Side-chain swaps in a nanobody against the Pseudomonas protease inhibitor Inh

The target is Inh, a protease inhibitor from Pseudomonas: MASSLVLPSRESLAGQWQLSSSSSPARTCVLELAAQPPMLTGDLECATELLGERPSGWEPTPDGLWLFDQQGSGLVHLNRDGAGYSVSRQQGELTLGRKSRD

The starting nanobody, numbered sequentially along its chain like the target: QVQLVESGGGLVQPGGSLRLSCAASGFTISKFFMTWVRQAPGKGPEWIATITINGSTYYADSTKGRFTISRDNAKNTLYLQMTSLKPEDTALYYCARTVYFRAAGEDLDYRGPGTQVTVSS

All structures and binding effects here are computed estimates that only experiments could confirm.

The first candidate swaps Phe101 to Asn in the binder's CDR3, where the ring lies against target Leu7, Glu59, Thr61 and Pro62 and the backbone hydrogen-bonds to Glu59. Its predicted binding is far weaker than that of the starting design. No reliable binding position emerges, probably because a small polar amide cannot replace the ring's nonpolar surface.

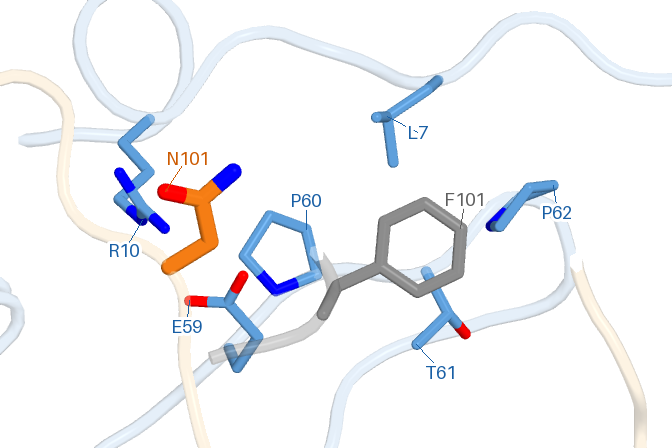
Phe101 to Asn, overlaid on the earlier pose, with the old side chain gray, the new one orange, and target residues including Leu7, Glu59 and Pro62 blue. Here and below, any dashes link polar atoms that lie close in one sampled model; the text counts only contacts that most of the models share.

Another candidate swaps the same Phe101 to Ser. Following this swap, the nanobody is expected to bind far more weakly. Its placement is again uncertain, and the two results suggest that this spot needs hydrophobic bulk.

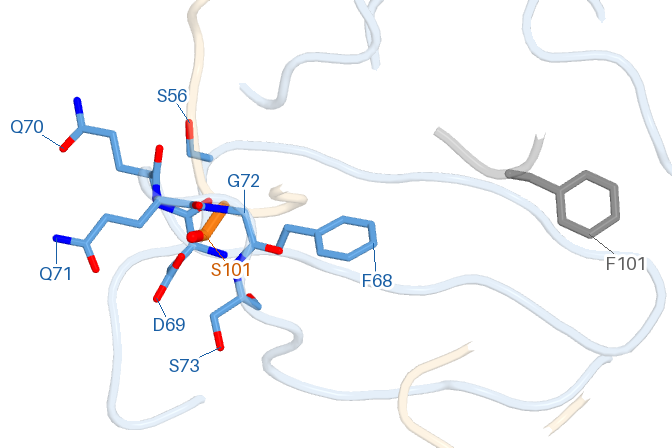
Phe101 to Ser, overlaid on the earlier pose, with target Phe68, Gln71 and Gly72.

Val99 to Tyr enlarges a CDR3 residue that rests on target Phe68 and Gly72. Versus the best design so far, still the start, it is predicted to bind worse. There is no dependable structure to inspect, but the ring may be too large for valine's space.

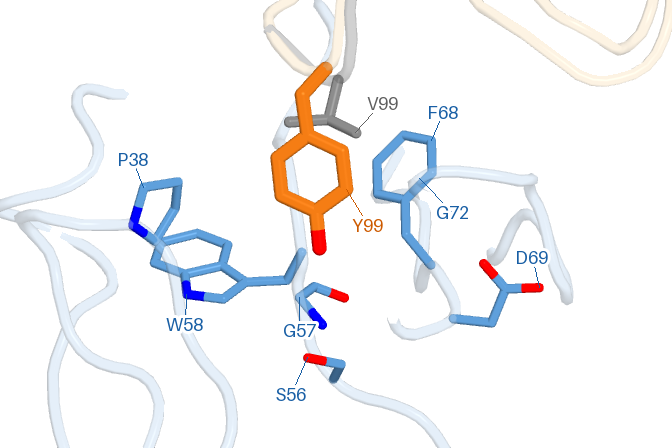
Val99 to Tyr, with target Trp58, Phe68 and Gly72.

Arg97 to Leu removes a charge at the base of CDR3, where the arginine only grazes target Gln71. The computed call is far worse, with no clear docking position. So light a contact does not explain the loss; perhaps the arginine supports the loop's shape.

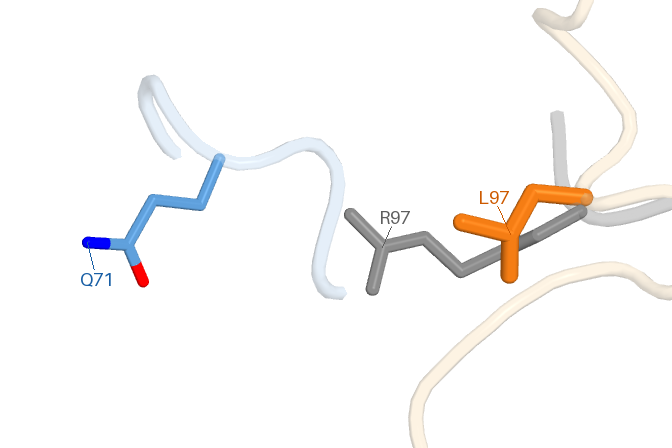
Arg97 to Leu, overlaid on the earlier pose, with target Gln71.

Phe33 to Ala trims a CDR1 side chain that spans target Glu59, Thr61, Trp66 and Phe68. Under this swap, modelled binding is much worse. The complex becomes poorly defined, plausibly because a methyl group cannot reach across the target's two aromatic rings.

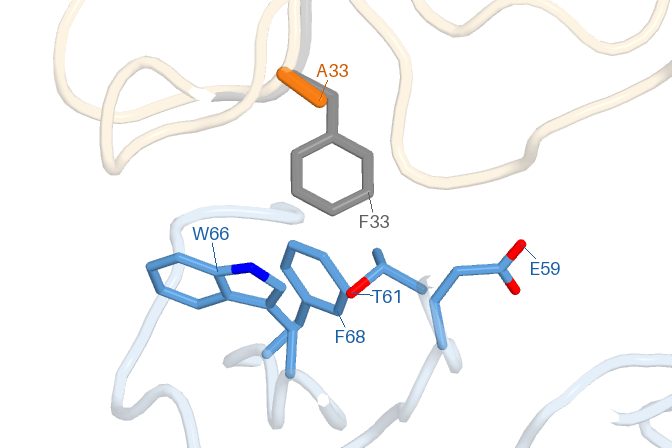
Phe33 to Ala, overlaid on the earlier pose, with target Glu59, Thr61, Trp66 and Phe68.

Next door in CDR1, Phe32 to Leu replaces a ring lying over target Gly72 and Ser73. The predicted verdict is a badly impaired binder. Its contacts cannot be trusted, though a flat ring may fit this glycine-containing loop better than a branched chain does.

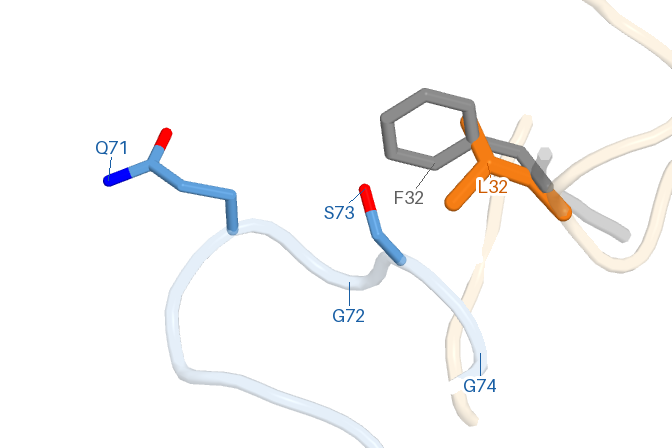
Phe32 to Leu, with the target loop from Gln71 to Gly74.

One candidate combines Phe32 to His, Val99 to Pro and Tyr100 to Ala. On the target, the first position touches Gly72 and Ser73, the second Phe68 and Gly72, and the third Arg10 and Pro38. Predicted binding is weaker than that of the best design so far. With three swaps and an uncertain structure, none can be blamed individually.

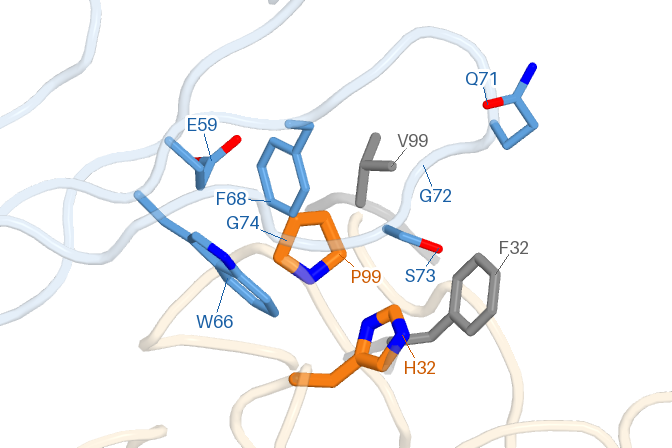
Phe32 to His and Val99 to Pro, with target Phe68, Gly72 and Ser73.

Tyr100 to Gln changes only the CDR3 residue that leans on target Arg10 and Pro38. Afterward, the nanobody is expected to bind more weakly. No convincing pose results, and glutamine may lack the broad face that tyrosine offers to arginine and proline.

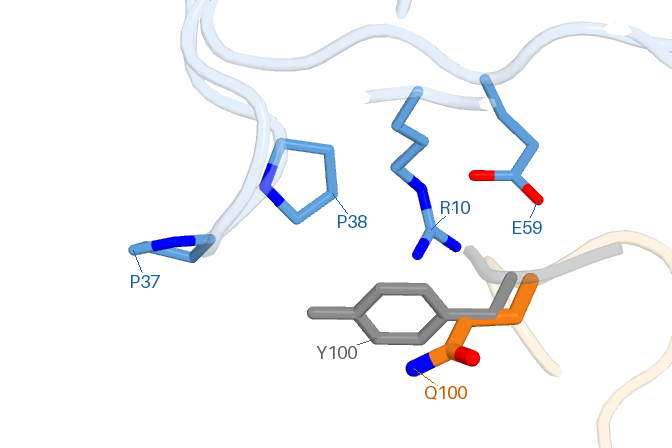
Tyr100 to Gln, with target Arg10, Pro38 and Glu59.

In CDR2, Asn54 to Tyr replaces a small amide beside target Trp66. Against the best design so far, it binds far worse in the prediction. The arrangement is unresolved, but crowding could outweigh any benefit of pairing two aromatic rings.

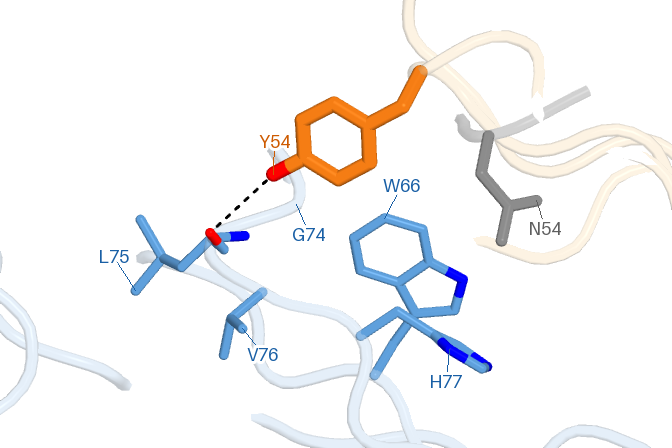
Asn54 to Tyr, with target Trp66, Gly74 and His77.

Val99 to Thr exchanges a methyl for a hydroxyl on the CDR3 residue facing target Phe68 and Gly72. The computed call is better, and the swap is carried forward. Threonine keeps both contacts, while binder Ile53 now also reaches target Phe68. The compact shape likely preserves the fit, though no new hydrogen bond explains the gain.

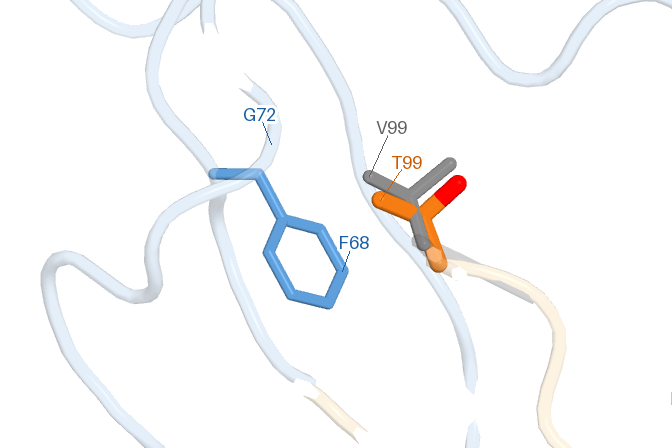
Val99 to Thr, with target Phe68 and Gly72.

Ile53 to Pro alters the CDR2 residue now touching target Trp66 and Phe68. With it, modelled binding is far better, so this becomes the best design so far. Proline retains only the Trp66 contact, and binder Thr52 joins it on that ring. Proline's restricted backbone may hold CDR2 in a shape that suits the tryptophan.

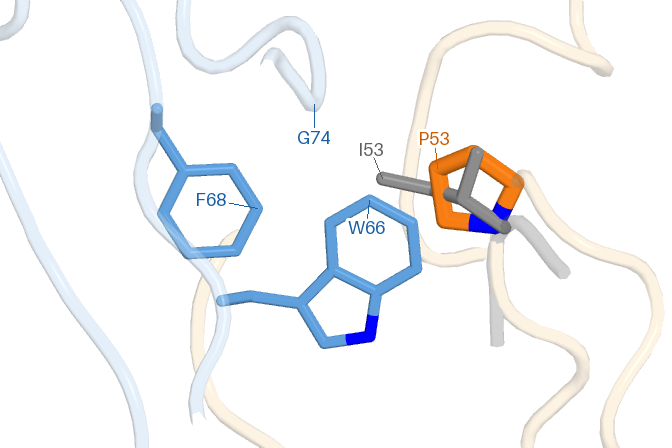
Ile53 to Pro, with target Trp66, Phe68 and Gly74.

Phe33 to Tyr adds a hydroxyl to the CDR1 ring, which in this design sits on target Trp66 and Phe68. The prediction is a severely impaired binder that cannot be placed reliably. The site probably needs a ring but has no room or hydrogen-bond partner for a polar tip.

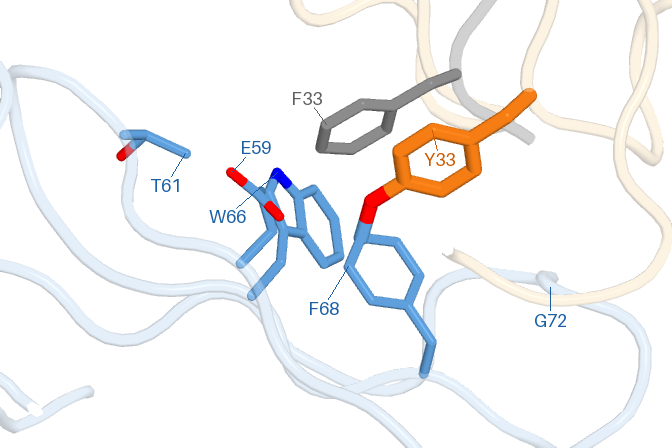
Phe33 to Tyr, with target Glu59, Thr61, Trp66 and Phe68.

Thr99 to Trp changes the CDR3 contact with target Phe68 and Gly72. This candidate's computed binding is far weaker than that of the best design so far. Tryptophan keeps both neighbors and adds target Gln71, so touching more does not ensure a better fit. As with tyrosine here, bulk is the likely problem.

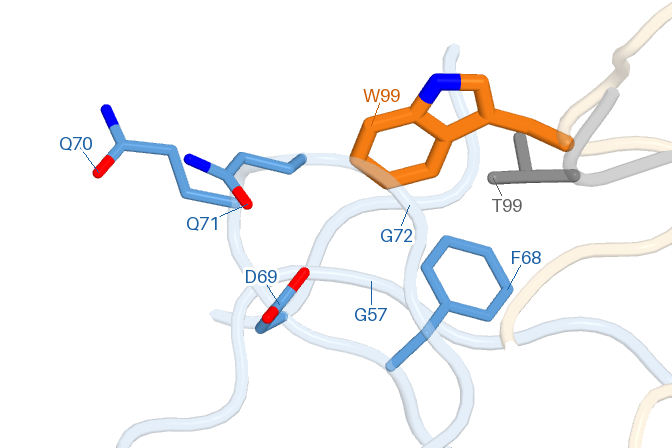
Thr99 to Trp, with target Phe68, Gln71 and Gly72.

Lys31 to Leu affects a CDR1 residue whose backbone hydrogen-bonds to target Ser73 and to the backbone of Gly74. Following the swap, the nanobody is predicted to bind more weakly. Only the Gly74 bond remains, which suggests that a side chain can influence how its own backbone meets the target.

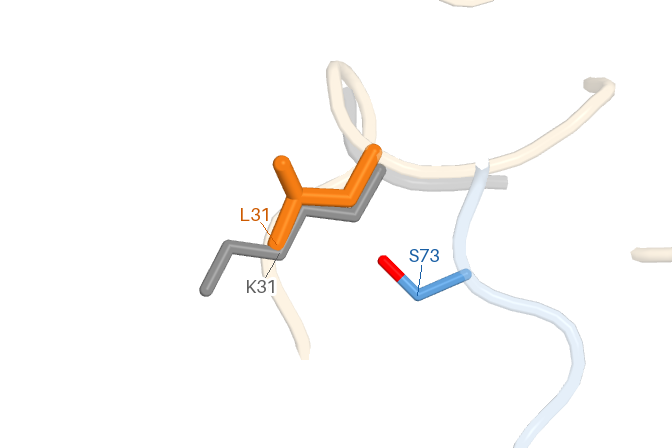
Lys31 to Leu, with target Ser73.

The next candidate joins Thr52 to Leu in CDR2 with Tyr100 to Arg and Asp109 to Gln in CDR3. The threonine touches target Trp66, the tyrosine touches target Arg10 and Pro38, and the aspartate has no consistent partner. Versus the best design so far, the trio is predicted to bind better, and all three are carried forward.

Binder Leu52 covers target Thr61 and Trp66, binder Phe33 regains Thr61, and binder Gln109 hydrogen-bonds to the backbone of target Gln71. The added contacts may outweigh two apparent costs: binder Arg100 lies against the similarly charged target Arg10, and binder Lys31 loses its bond to Ser73. No single swap can take the credit.

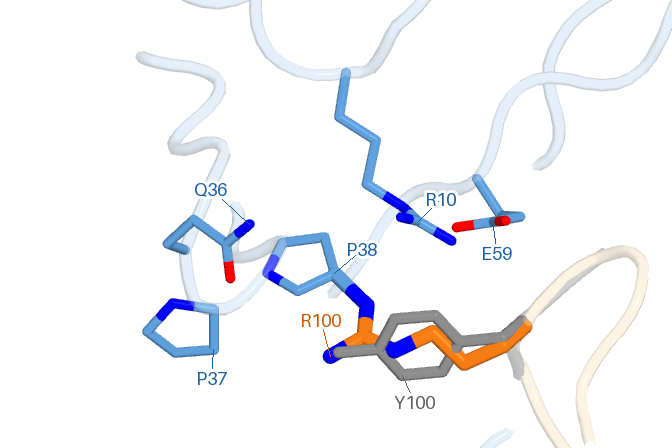
Tyr100 to Arg, with target Arg10, Pro38 and Glu59.

Phe32 to His, over target Gly72 and Ser73, is now paired with Tyr58 to Phe in CDR2, where the tyrosine touches target Pro62 and hydrogen-bonds to Asp63. The computed call is no real difference, and neither swap is kept. Both new rings retain those neighbors, consistent with ring shape mattering at binder position 32. Binder Ser56 picks up a hydrogen bond to Asp63, perhaps offsetting the missing hydroxyl, while binder Gln109 loses its bond to Gln71.

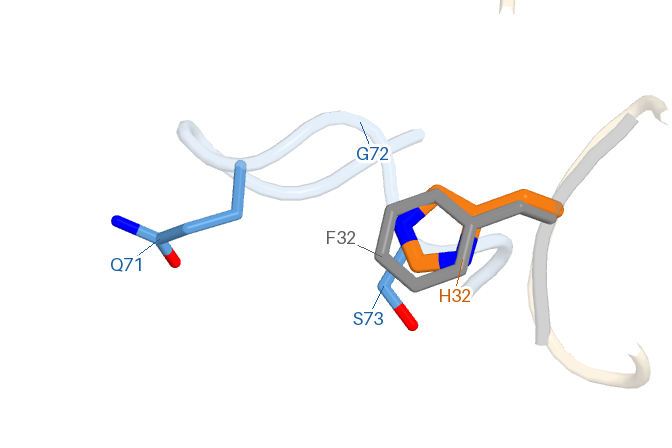
Phe32 to His, with target Gln71, Gly72 and Ser73.

Leu52 to Thr, a reversion beside target Thr61 and Trp66, comes with Phe101 to Leu, which replaces the ring on target Leu7, Glu59, Thr61 and Pro62. Under these swaps, predicted binding is better, and both are kept.

Binder Leu101 gives up Pro62 but holds the other contacts and the backbone hydrogen bond to Glu59. Binder Thr52 stays on Trp66. Target Thr61 loses binder positions 33 and 52 but gains Tyr58, and binder Arg102 reaches target Leu7. Leucine seems to provide the nonpolar bulk that asparagine and serine lack, although the gain belongs to the pair.

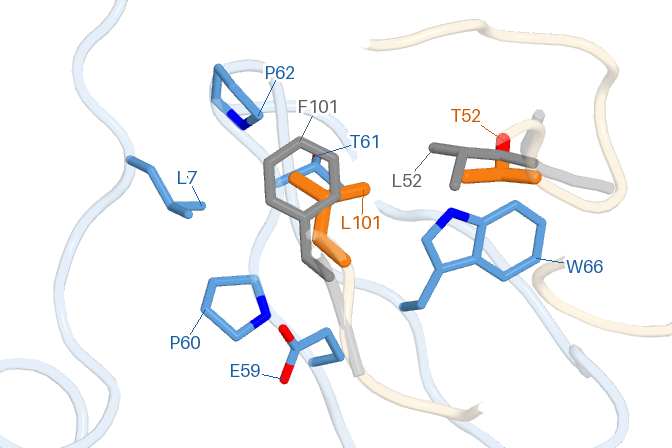
Phe101 to Leu and Leu52 to Thr, with target Leu7, Glu59, Thr61 and Trp66.

Thr52 to Ala with Pro53 to Lys changes two CDR2 residues resting on target Trp66. The modelled verdict is a much poorer binder, with no settled position on the target. Lost packing, a looser loop or the added charge could each contribute.

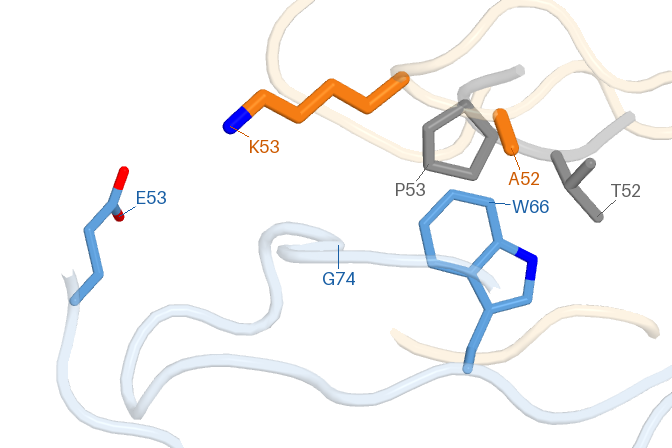
Pro53 to Lys and Thr52 to Ala, with target Glu53, Trp66 and Gly74.

The best design overall carries Ile53 to Pro, Val99 to Thr, Tyr100 to Arg, Phe101 to Leu and Asp109 to Gln. Its interface is modelled with confidence, and it is predicted to bind far better than the start.

Its sequence: QVQLVESGGGLVQPGGSLRLSCAASGFTISKFFMTWVRQAPGKGPEWIATITPNGSTYYADSTKGRFTISRDNAKNTLYLQMTSLKPEDTALYYCARTTRLRAAGEDLQYRGPGTQVTVSS

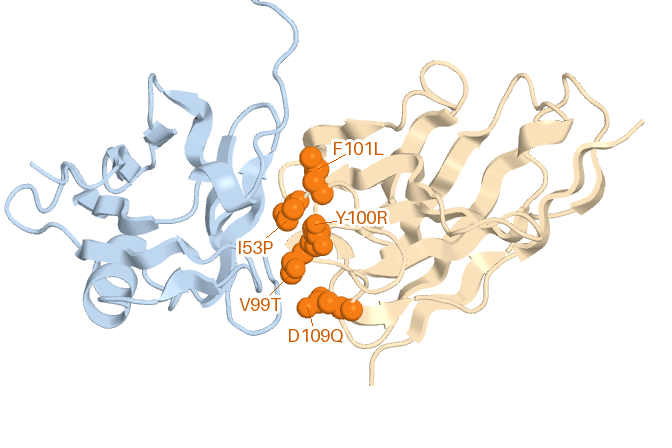
The whole final complex, with the target pale blue, the binder pale orange and side chains that differ from the start as orange spheres.

The predictions favor a binder that fits closely around target Trp66 and Phe68. That means phenylalanine at binder position 33, a compact residue at 99, preferably threonine, and proline at 53, flanked in the best design by Thr52 and Asn54. Over target Leu7, Glu59 and Thr61, they favor a sizable hydrophobic residue at binder position 101, leucine or phenylalanine, with its backbone bonded to Glu59.

Along the target loop from Gln71 to Gly74, the favored binder keeps Lys31 and a flat ring at 32, while Arg97 and Gln109 hydrogen-bond to the Gln71 backbone. A ring at binder position 58 covers target Pro62. At binder position 100, tyrosine fares better than glutamine, and the support for Arg100, like that for Gln109, comes only from a combined swap.

The predictions argue against small polar residues at binder position 101, large aromatics at 99, alanine or tyrosine at 33, tyrosine at 54, leucine at 31, 32 or 97, and Ala52 paired with Lys53.